# A minibinder for a Streptomyces PqqD family protein

The target is an HPr-rel-A system PqqD family protein from Streptomyces.

Target sequence: MTLRLHDHVSTTETEYGVVALDQRTGRYWQLTASAAVVVTALARGATAEEAAKALTDRYDVDAERARGDVEALIGSLRSAGLVAR

Starting binder sequence: MEELLKEAEKFIRENYDLSEVTIRSSVTLFKHIVQRYVNHGLTKEEDVDVEAVAKRAVKVIDIAKKIAIANGGPEYGKNDLSIYEVTEEQFNQ

The predicted pose of the binder on its target:
């Protein structure tokens, strides 16, 4: 399963994460730096488990917390209308 | 578009005291806002109010920074993996 930002979502890298602009609605979103890491991994074909490992490799979080956070992030992205699939 | 980006950068540098990273982020967001306006027929590229759009880009970046800090932002290690909508009413100054 490949998770991709919708074609109408523009991203801007910032010092503290990513700002996404939904070009259809004009709404702005702040993704934390770790959320951006996960989104990038999923867009490149990583599984949710692989994205969670990327978090545990970079941050002081255990695997159970990281996996739960990835699942919650996917849900949030879908609810916000930011992902195409 | 390149001339608009140069104008926006000049305005931002002249009117704000921002890091080089933040200036680049603000100019990039400026570009995306202009693209949205043109793509939706809200303005012509030649008619863009460069100062107004640049101010919006800087403001959105500033609000996003405040949201990130409030939620563990640059000190990530508190395990906050989230997205937040950026609205002016959340951090109106």
């Amino acid at each position: 399963m490949t998770l991709r930002l919708h074609d109408h979502v523009s991203t801007t890298e910032t010092e503290y994460g990513v700002v996404a602009l939904d070009q259809r609605t004009g709404r702005y979103w702040q993704l934390t730096a770790s959320a951006a890491v996960v989104v990038t991994a999923l867009a490149r074909g990583a599984t949710a488990e692989e994205a969670a490992k990327a978090l545990t490799d970079r941050y002081d979080v255990d695997a159970e917390r990281a996996r739960g956070d990835v699942e919650a992030l996917i849900g949030s992205l879908r609810s916000a209308g930011l992902v195409a699939r | 578009m390149e001339e608009l980006l140069k104008e926006a950068e000049k305005f931002i540098r002249e009117n704000y005291d921002l890091s080089e990273v933040t200036i680049r982020s603000s100019v990039t967001l400026f570009k995306h806002i202009v693209q949205r306006y043109v793509n939706h027929g809200l303005t012509k590229e030649e008619d863009v109010d460069v100062e107004a759009v640049a101010k919006r880009a800087v403001k959105v970046i500033d609000i996003a920074k405040k949201i990130a800090i409030a939620n563990g932002g640059p000190e990530y290690g508190k395990n906050d993996l989230s997205i937040y909508e950026v609205t002016e009413e959340q951090f109106n100054q």

Every structure and binding effect described here is computed, not measured.

## The binder's second helix, long loop and strand

If the binder variant R36V/S82D were built, would it outbind the starting design? Probably not; they are predicted to be even. In the second helix, Val36 gives up arginine's side-chain hydrogen bond to the target's Gln23 and trades contact with target Gly26 for Leu21. Loop residue 82 bonds to target Thr32 through its backbone, which aspartate preserves. The start remains the running best.

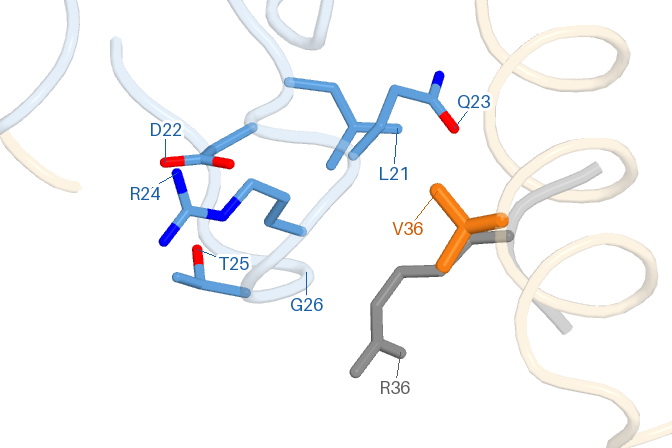
R36V near Leu21, Gln23 and Gly26, with the old side chain gray, the new one orange and target residues blue. Throughout, dashed lines are the polar contacts of just the one model drawn; the description keeps to bonds found in a majority of the models.

Does Y76E/E85M enhance binding? No, predicted binding is about the same, so neither mutation is kept. Glu76 loses tyrosine's contacts with the target's Ser34 and Tyr59. On the strand, Met85 still rests against target Trp29 but cannot form the salt bridge to Arg27. The contacts do not explain why these losses cost so little.

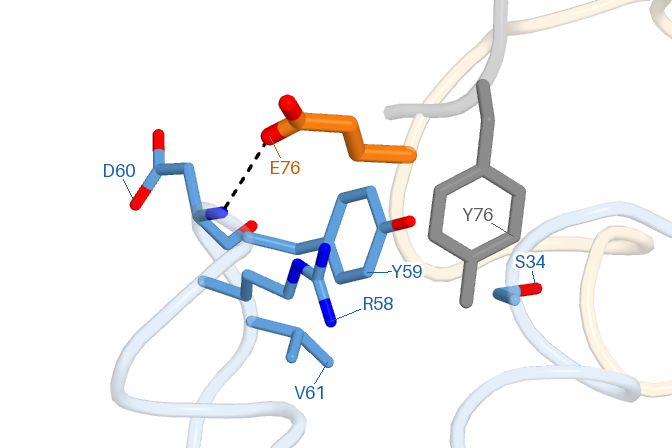
Y76E beside target Ser34 and Tyr59.

In the model, does R36Y/L81A tighten or loosen the complex? It tightens it greatly, and this variant becomes the running best. Leu81 lay against a largely nonpolar target patch including Val38, Leu55 and Leu73. Ala81 leaves that patch, and its backbone hydrogen-bonds to target Thr32 and Ser34, suggesting that a small residue lets the loop settle differently. Tyr36, which adds contact with target Thr25, may also contribute.

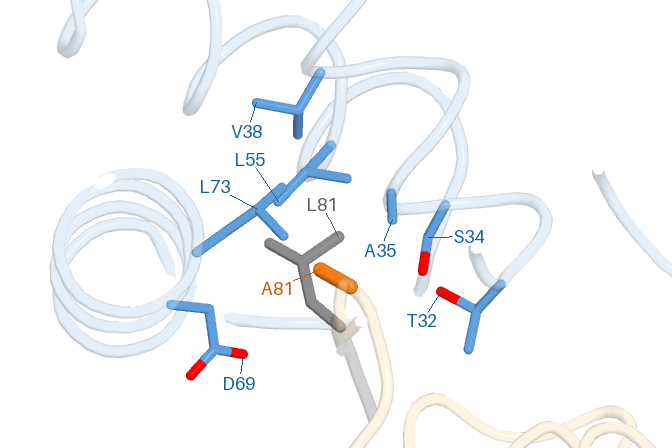
L81A among target Thr32, Ser34, Val38, Leu55 and Leu73.

Should we expect L29F/N39D to boost binding? No, expect little change; the running best stands. Phe29 keeps leucine's contacts with target Val19 and Tyr28 and also reaches Thr12 and Leu21. However, the binder's Ile33 loses Tyr28 as its Phe91 gains it, so the ring may simply redistribute the packing. Residue 39 only grazes target Gln23 either way.

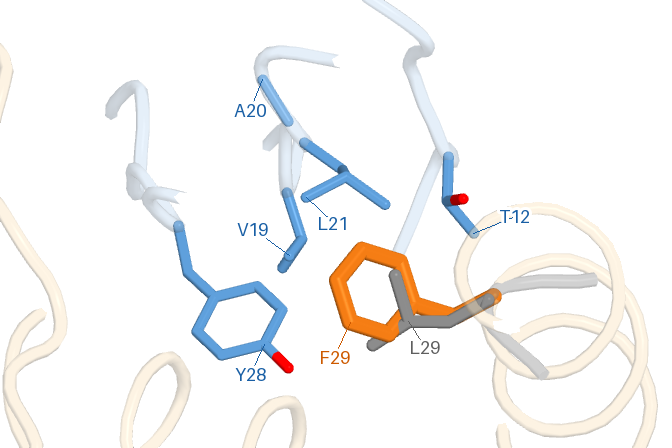
L29F near target Thr12, Val19, Leu21 and Tyr28.

Does H40N/V86I make the binder bind better? No, modelled binding stays about level, and the pair is set aside. Asn40 preserves histidine's hydrogen bond to the target's Gln23 backbone but no longer leans on Arg24. Ile86, just past the strand, repeats valine's contacts with target Tyr28, Trp29 and Gln30.

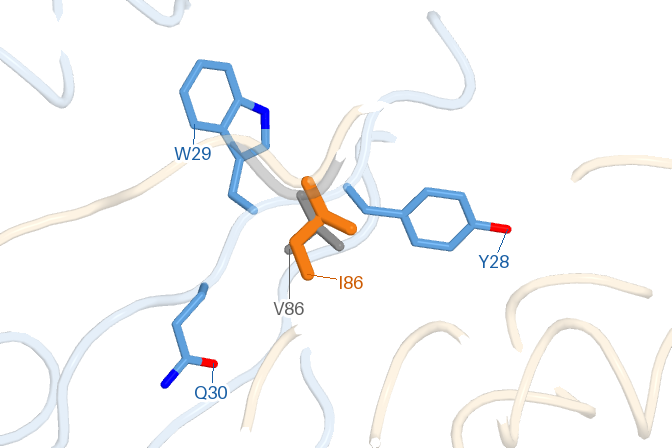
V86I beside target Tyr28, Trp29 and Gln30.

Would Y36L/V86I, once built, beat the running best? Most likely, yes: predicted binding improves, and both mutations are carried forward. Leu36 exchanges tyrosine's contact with target Thr25 for the nonpolar Leu21 while retaining Gln23 and Gly26. Ile86 gains no partner and appeared in the preceding neutral variant, so leucine's fit is the likelier cause, though it is not isolated.

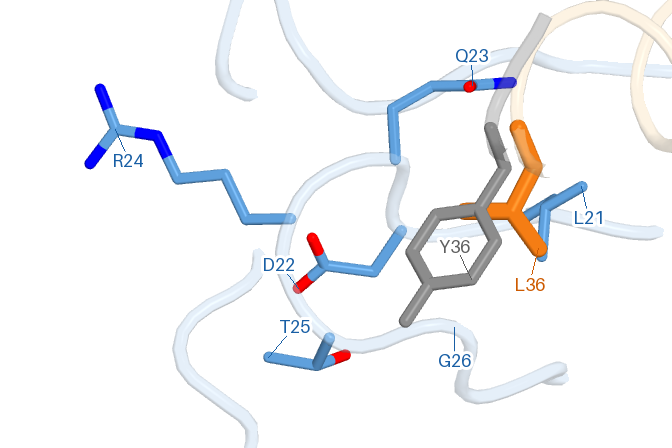
Y36L near target Leu21, Gln23, Thr25 and Gly26.

Is binding enhanced by V60L/E85K? No, it is predicted to weaken, and the variant is dropped. Lys85 replaces the salt bridge to target Arg27 with a nearby positive charge. Since neutral methionine was tolerated earlier, repulsion seems a better explanation than the missing bridge. In the third helix, Leu60 still meets target Tyr28, but the binder's Arg56 loses its hydrogen bond to that residue.

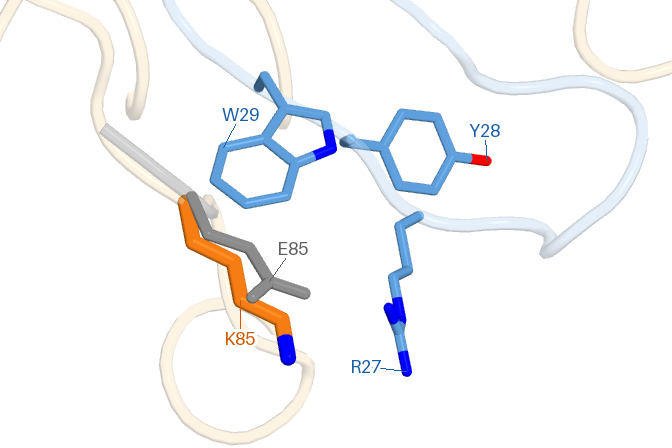
E85K beside target Arg27 and Trp29.

Does A81L/Y84V make the modelled complex tighter or looser? Much looser, so the running best holds. Leu81 returns to the nonpolar patch at the expense of backbone bonds to target Thr32 and Ser34, and the binder's Ile83 loses target Ser76 and Leu77. Val84 keeps its backbone pairing with target Gln30 but lacks tyrosine's contact with Thr32.

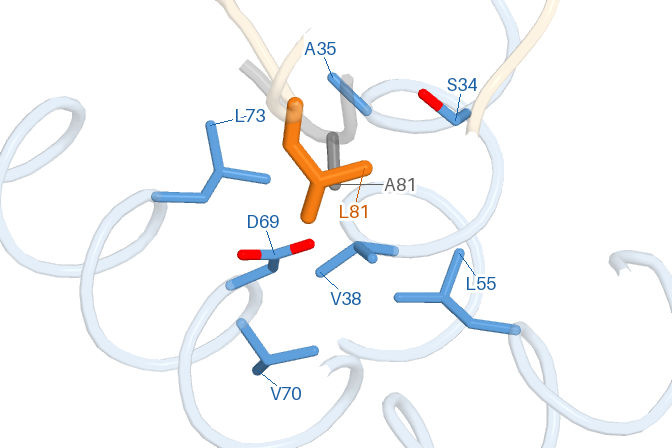
A81L among target Ser34, Val38, Leu55 and Leu73.

## Around the target's Leu21 and Gln23

Can we expect a boost from L36H/I67M? No, expect a decline; neither mutation stays. His36 adds a hydrogen bond to the target's Gln23 backbone but loses Leu21, which suggests that the polar bond does not repay the lost nonpolar contact. Residue 67, in the third helix, merely brushes target Gln30 before and after.

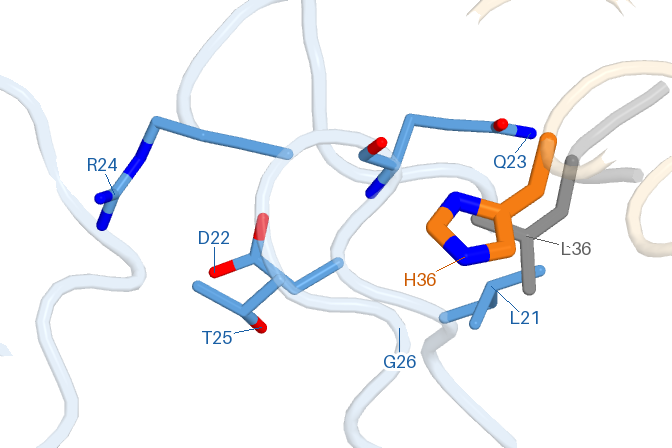
L36H near target Leu21, Gln23 and Gly26.

Does the binder do better with I33F/L36Y? No, it is predicted to bind worse, and the running best is unchanged. Tyr36 again touches target Thr25 instead of Leu21. Phe33 reaches Leu21 while keeping target Tyr28, but the binder's Leu29 loses target Val19. Either ring could be disturbing the fit of this helix face.

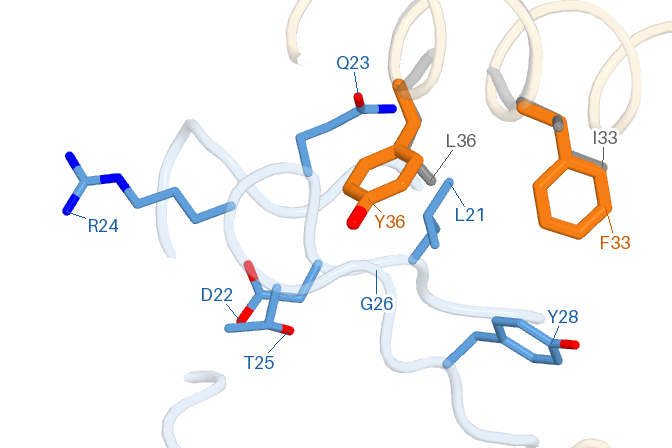
L36Y and I33F near target Leu21, Thr25 and Tyr28.

## Around the target's Thr12 and Ser34

If T28E/A81L were made, would it outbind the running best? Probably not; it falls far short in the prediction and is discarded. Glu28 lies against target Thr12 as threonine did. Leu81 once more exchanges backbone bonds to target Thr32 and Ser34 for side-chain contacts. A large loss beside a different partner mutation points toward the leucine.

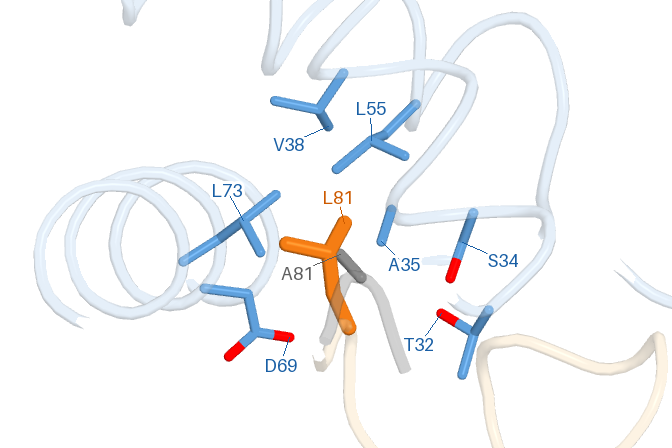
A81L near target Thr32, Ser34, Leu55 and Asp69.

Does T28N/A81P enhance binding? No, it reduces computed binding and is not kept. Asn28 gains a hydrogen bond to target Thr12. Pro81 touches target Ala35, Leu55 and Asp69 but loses alanine's backbone bonds to Thr32 and Ser34. Proline has no amide hydrogen and restricts the backbone, which plausibly suits this loop poorly.

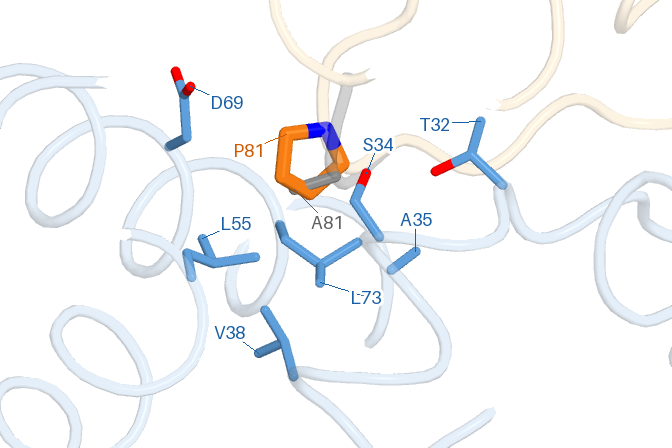
A81P near target Thr32, Ser34, Ala35 and Leu55.

What does S25P/I33W do to the modelled complex, tighten it or loosen it? It loosens it greatly, leaving the running best in place. Ser25 hydrogen-bonded to the target's Glu13 backbone, whereas Pro25 hardly reaches that strand and may distort its own helix. Trp33 meets only target Tyr28, like isoleucine, while binder contacts with target Glu15, Val19 and Gly26 disappear. Either mutation could be unseating the helix.

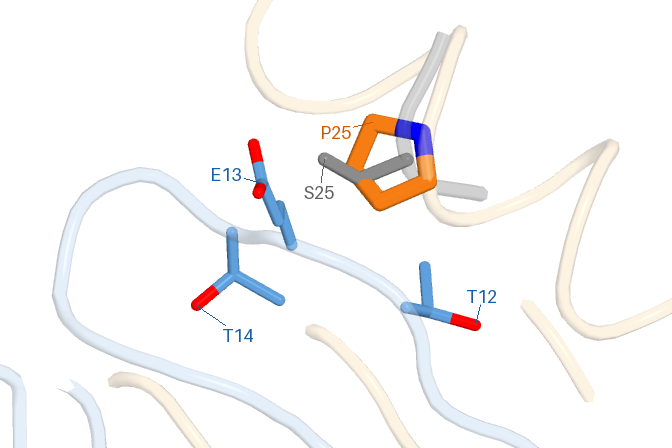
S25P beside target Thr12, Glu13 and Thr14.

Should V21R/K78P be expected to boost binding? No, expect about the same; the pair is left behind. Arg21 stays against target Glu15 and adds a hydrogen bond to the Thr14 backbone. In the loop, Pro78 loses lysine's backbone bond to target Arg65. The effects may cancel, or both may be small.

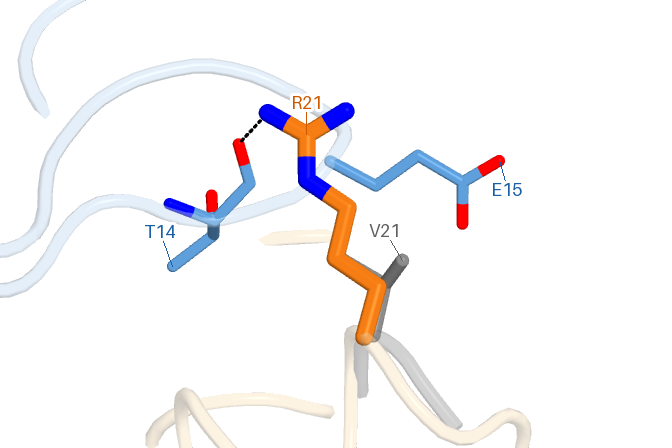
V21R beside target Thr14 and Glu15.

Does D80G/F91I make for better binding? Yes, predicted binding rises, giving a new running best. Asp80 used its side chain to hydrogen-bond to target Thr32 and Ser34; Gly80 uses its backbone, and neighbouring Ala81 now touches target Ala35. Glycine's flexibility may let the loop sit closer. Ile91, in the fourth helix, retains phenylalanine's contact with target Tyr28 and may share the credit.

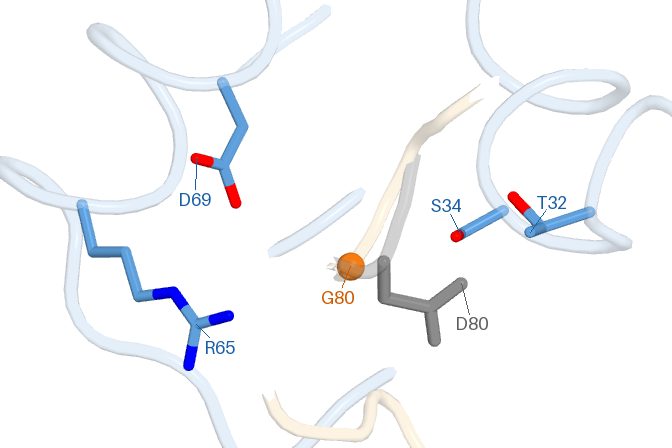
D80G near target Thr32, Ser34 and Arg65.

Supposing T28N/A81L were built on this design, would it bind better? Probably not; it is predicted to fall far behind, so Thr28 and Ala81 stay. Asn28 again bonds to target Thr12. Leu81 reaches target Val38, Leu55, Val70 and Leu73 but loses its backbone bond to Ser34, and the binder's Lys78 releases target Arg65. Even beside glycine, leucine appears to displace the loop.

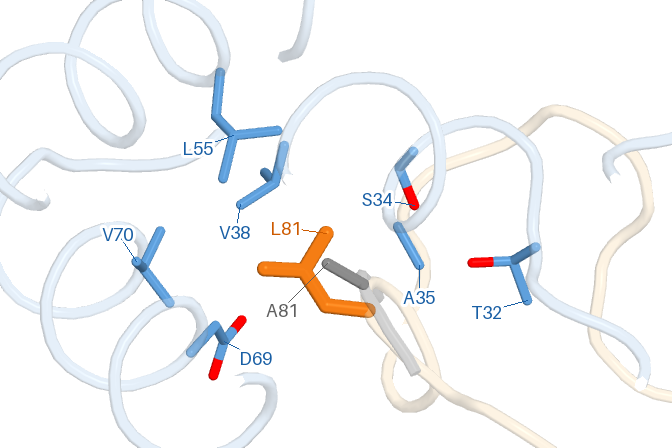
A81L among target Ser34, Val38, Leu55 and Val70.

## Along the target's Gln30 and Thr32

Does Y84F/E88K enhance binding? No, modelled binding is essentially unaltered, and the running best stands. Residue 84 pairs with target Gln30 through its backbone, which needs no tyrosine hydroxyl. Residue 88 remains peripheral, skimming target Tyr28 as glutamate and Gly26 as lysine.

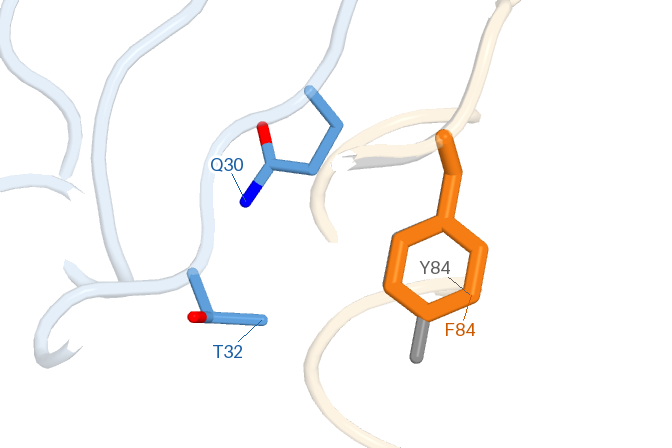
Y84F beside target Gln30 and Thr32.

Is the computed complex tightened or loosened by P74G/S82P? It is loosened, and neither mutation is adopted. Pro82 keeps a hydrogen bond to target Thr32 but loses the backbone-to-backbone pairing, probably for lack of an amide hydrogen. The binder's Gly80 and Ala81 also lose bonds, to target Thr32 and Ser34 respectively. Residue 74 scarcely meets the target, though glycine there could make the loop floppier.

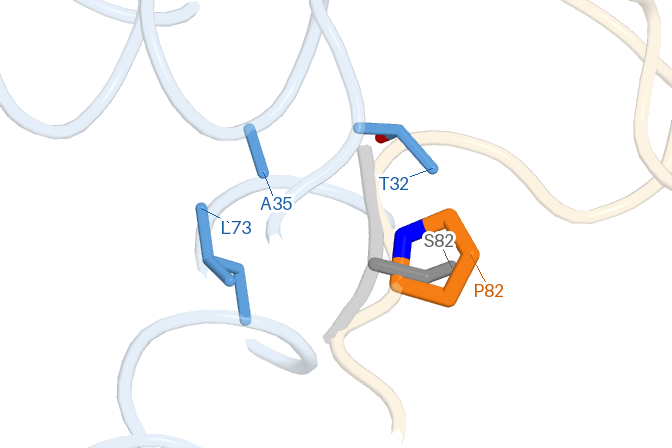
S82P near target Thr32, Ala35 and Leu73.

## The whole interface

The best design carries R36L/D80G/L81A/V86I/F91I. It is predicted to bind far better than the start, with a confidently modelled interface.

Its sequence: MEELLKEAEKFIRENYDLSEVTIRSSVTLFKHIVQLYVNHGLTKEEDVDVEAVAKRAVKVIDIAKKIAIANGGPEYGKNGASIYEITEEQINQ

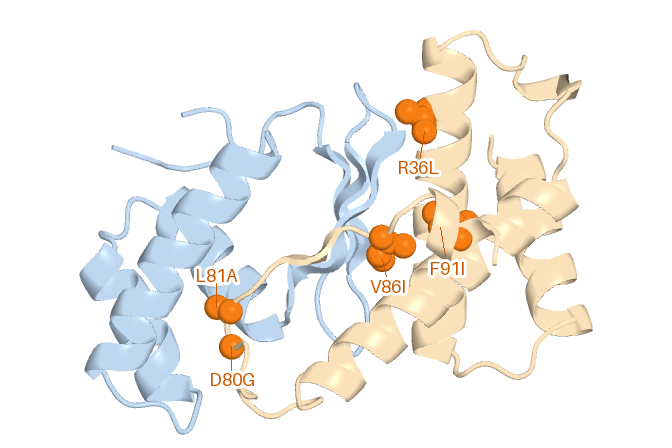
The final complex, with the target pale blue, the binder pale orange and side chains that differ from the start as orange spheres.

What, then, does this target want? The predictions favor a binder loop whose backbone can hydrogen-bond to target Thr32 and Ser34, with glycine at 80, alanine at 81 and a residue such as serine at 82. Beyond it, binder residues 84 and 86 pair with the target's Gln30 and Tyr28 backbones and tolerate conservative swaps, while nonpolar Ile83 lies against target Trp29 and Leu31.

On the second helix, the predictions favor leucine at 36, the only residue tried there that spans target Leu21 and Gly26, along with hydrogen-bonding serine at 25 and modestly sized isoleucine at 33.

Because mutations come in pairs, individual blame is an inference. The clearest thing to avoid is leucine at 81, which touches more of the target yet consistently accompanies much weaker predicted binding. The predictions also disfavor variants with proline at 25, 81 or 82, aromatic bulk at 33, or a positive charge at 85 facing the target's Arg27.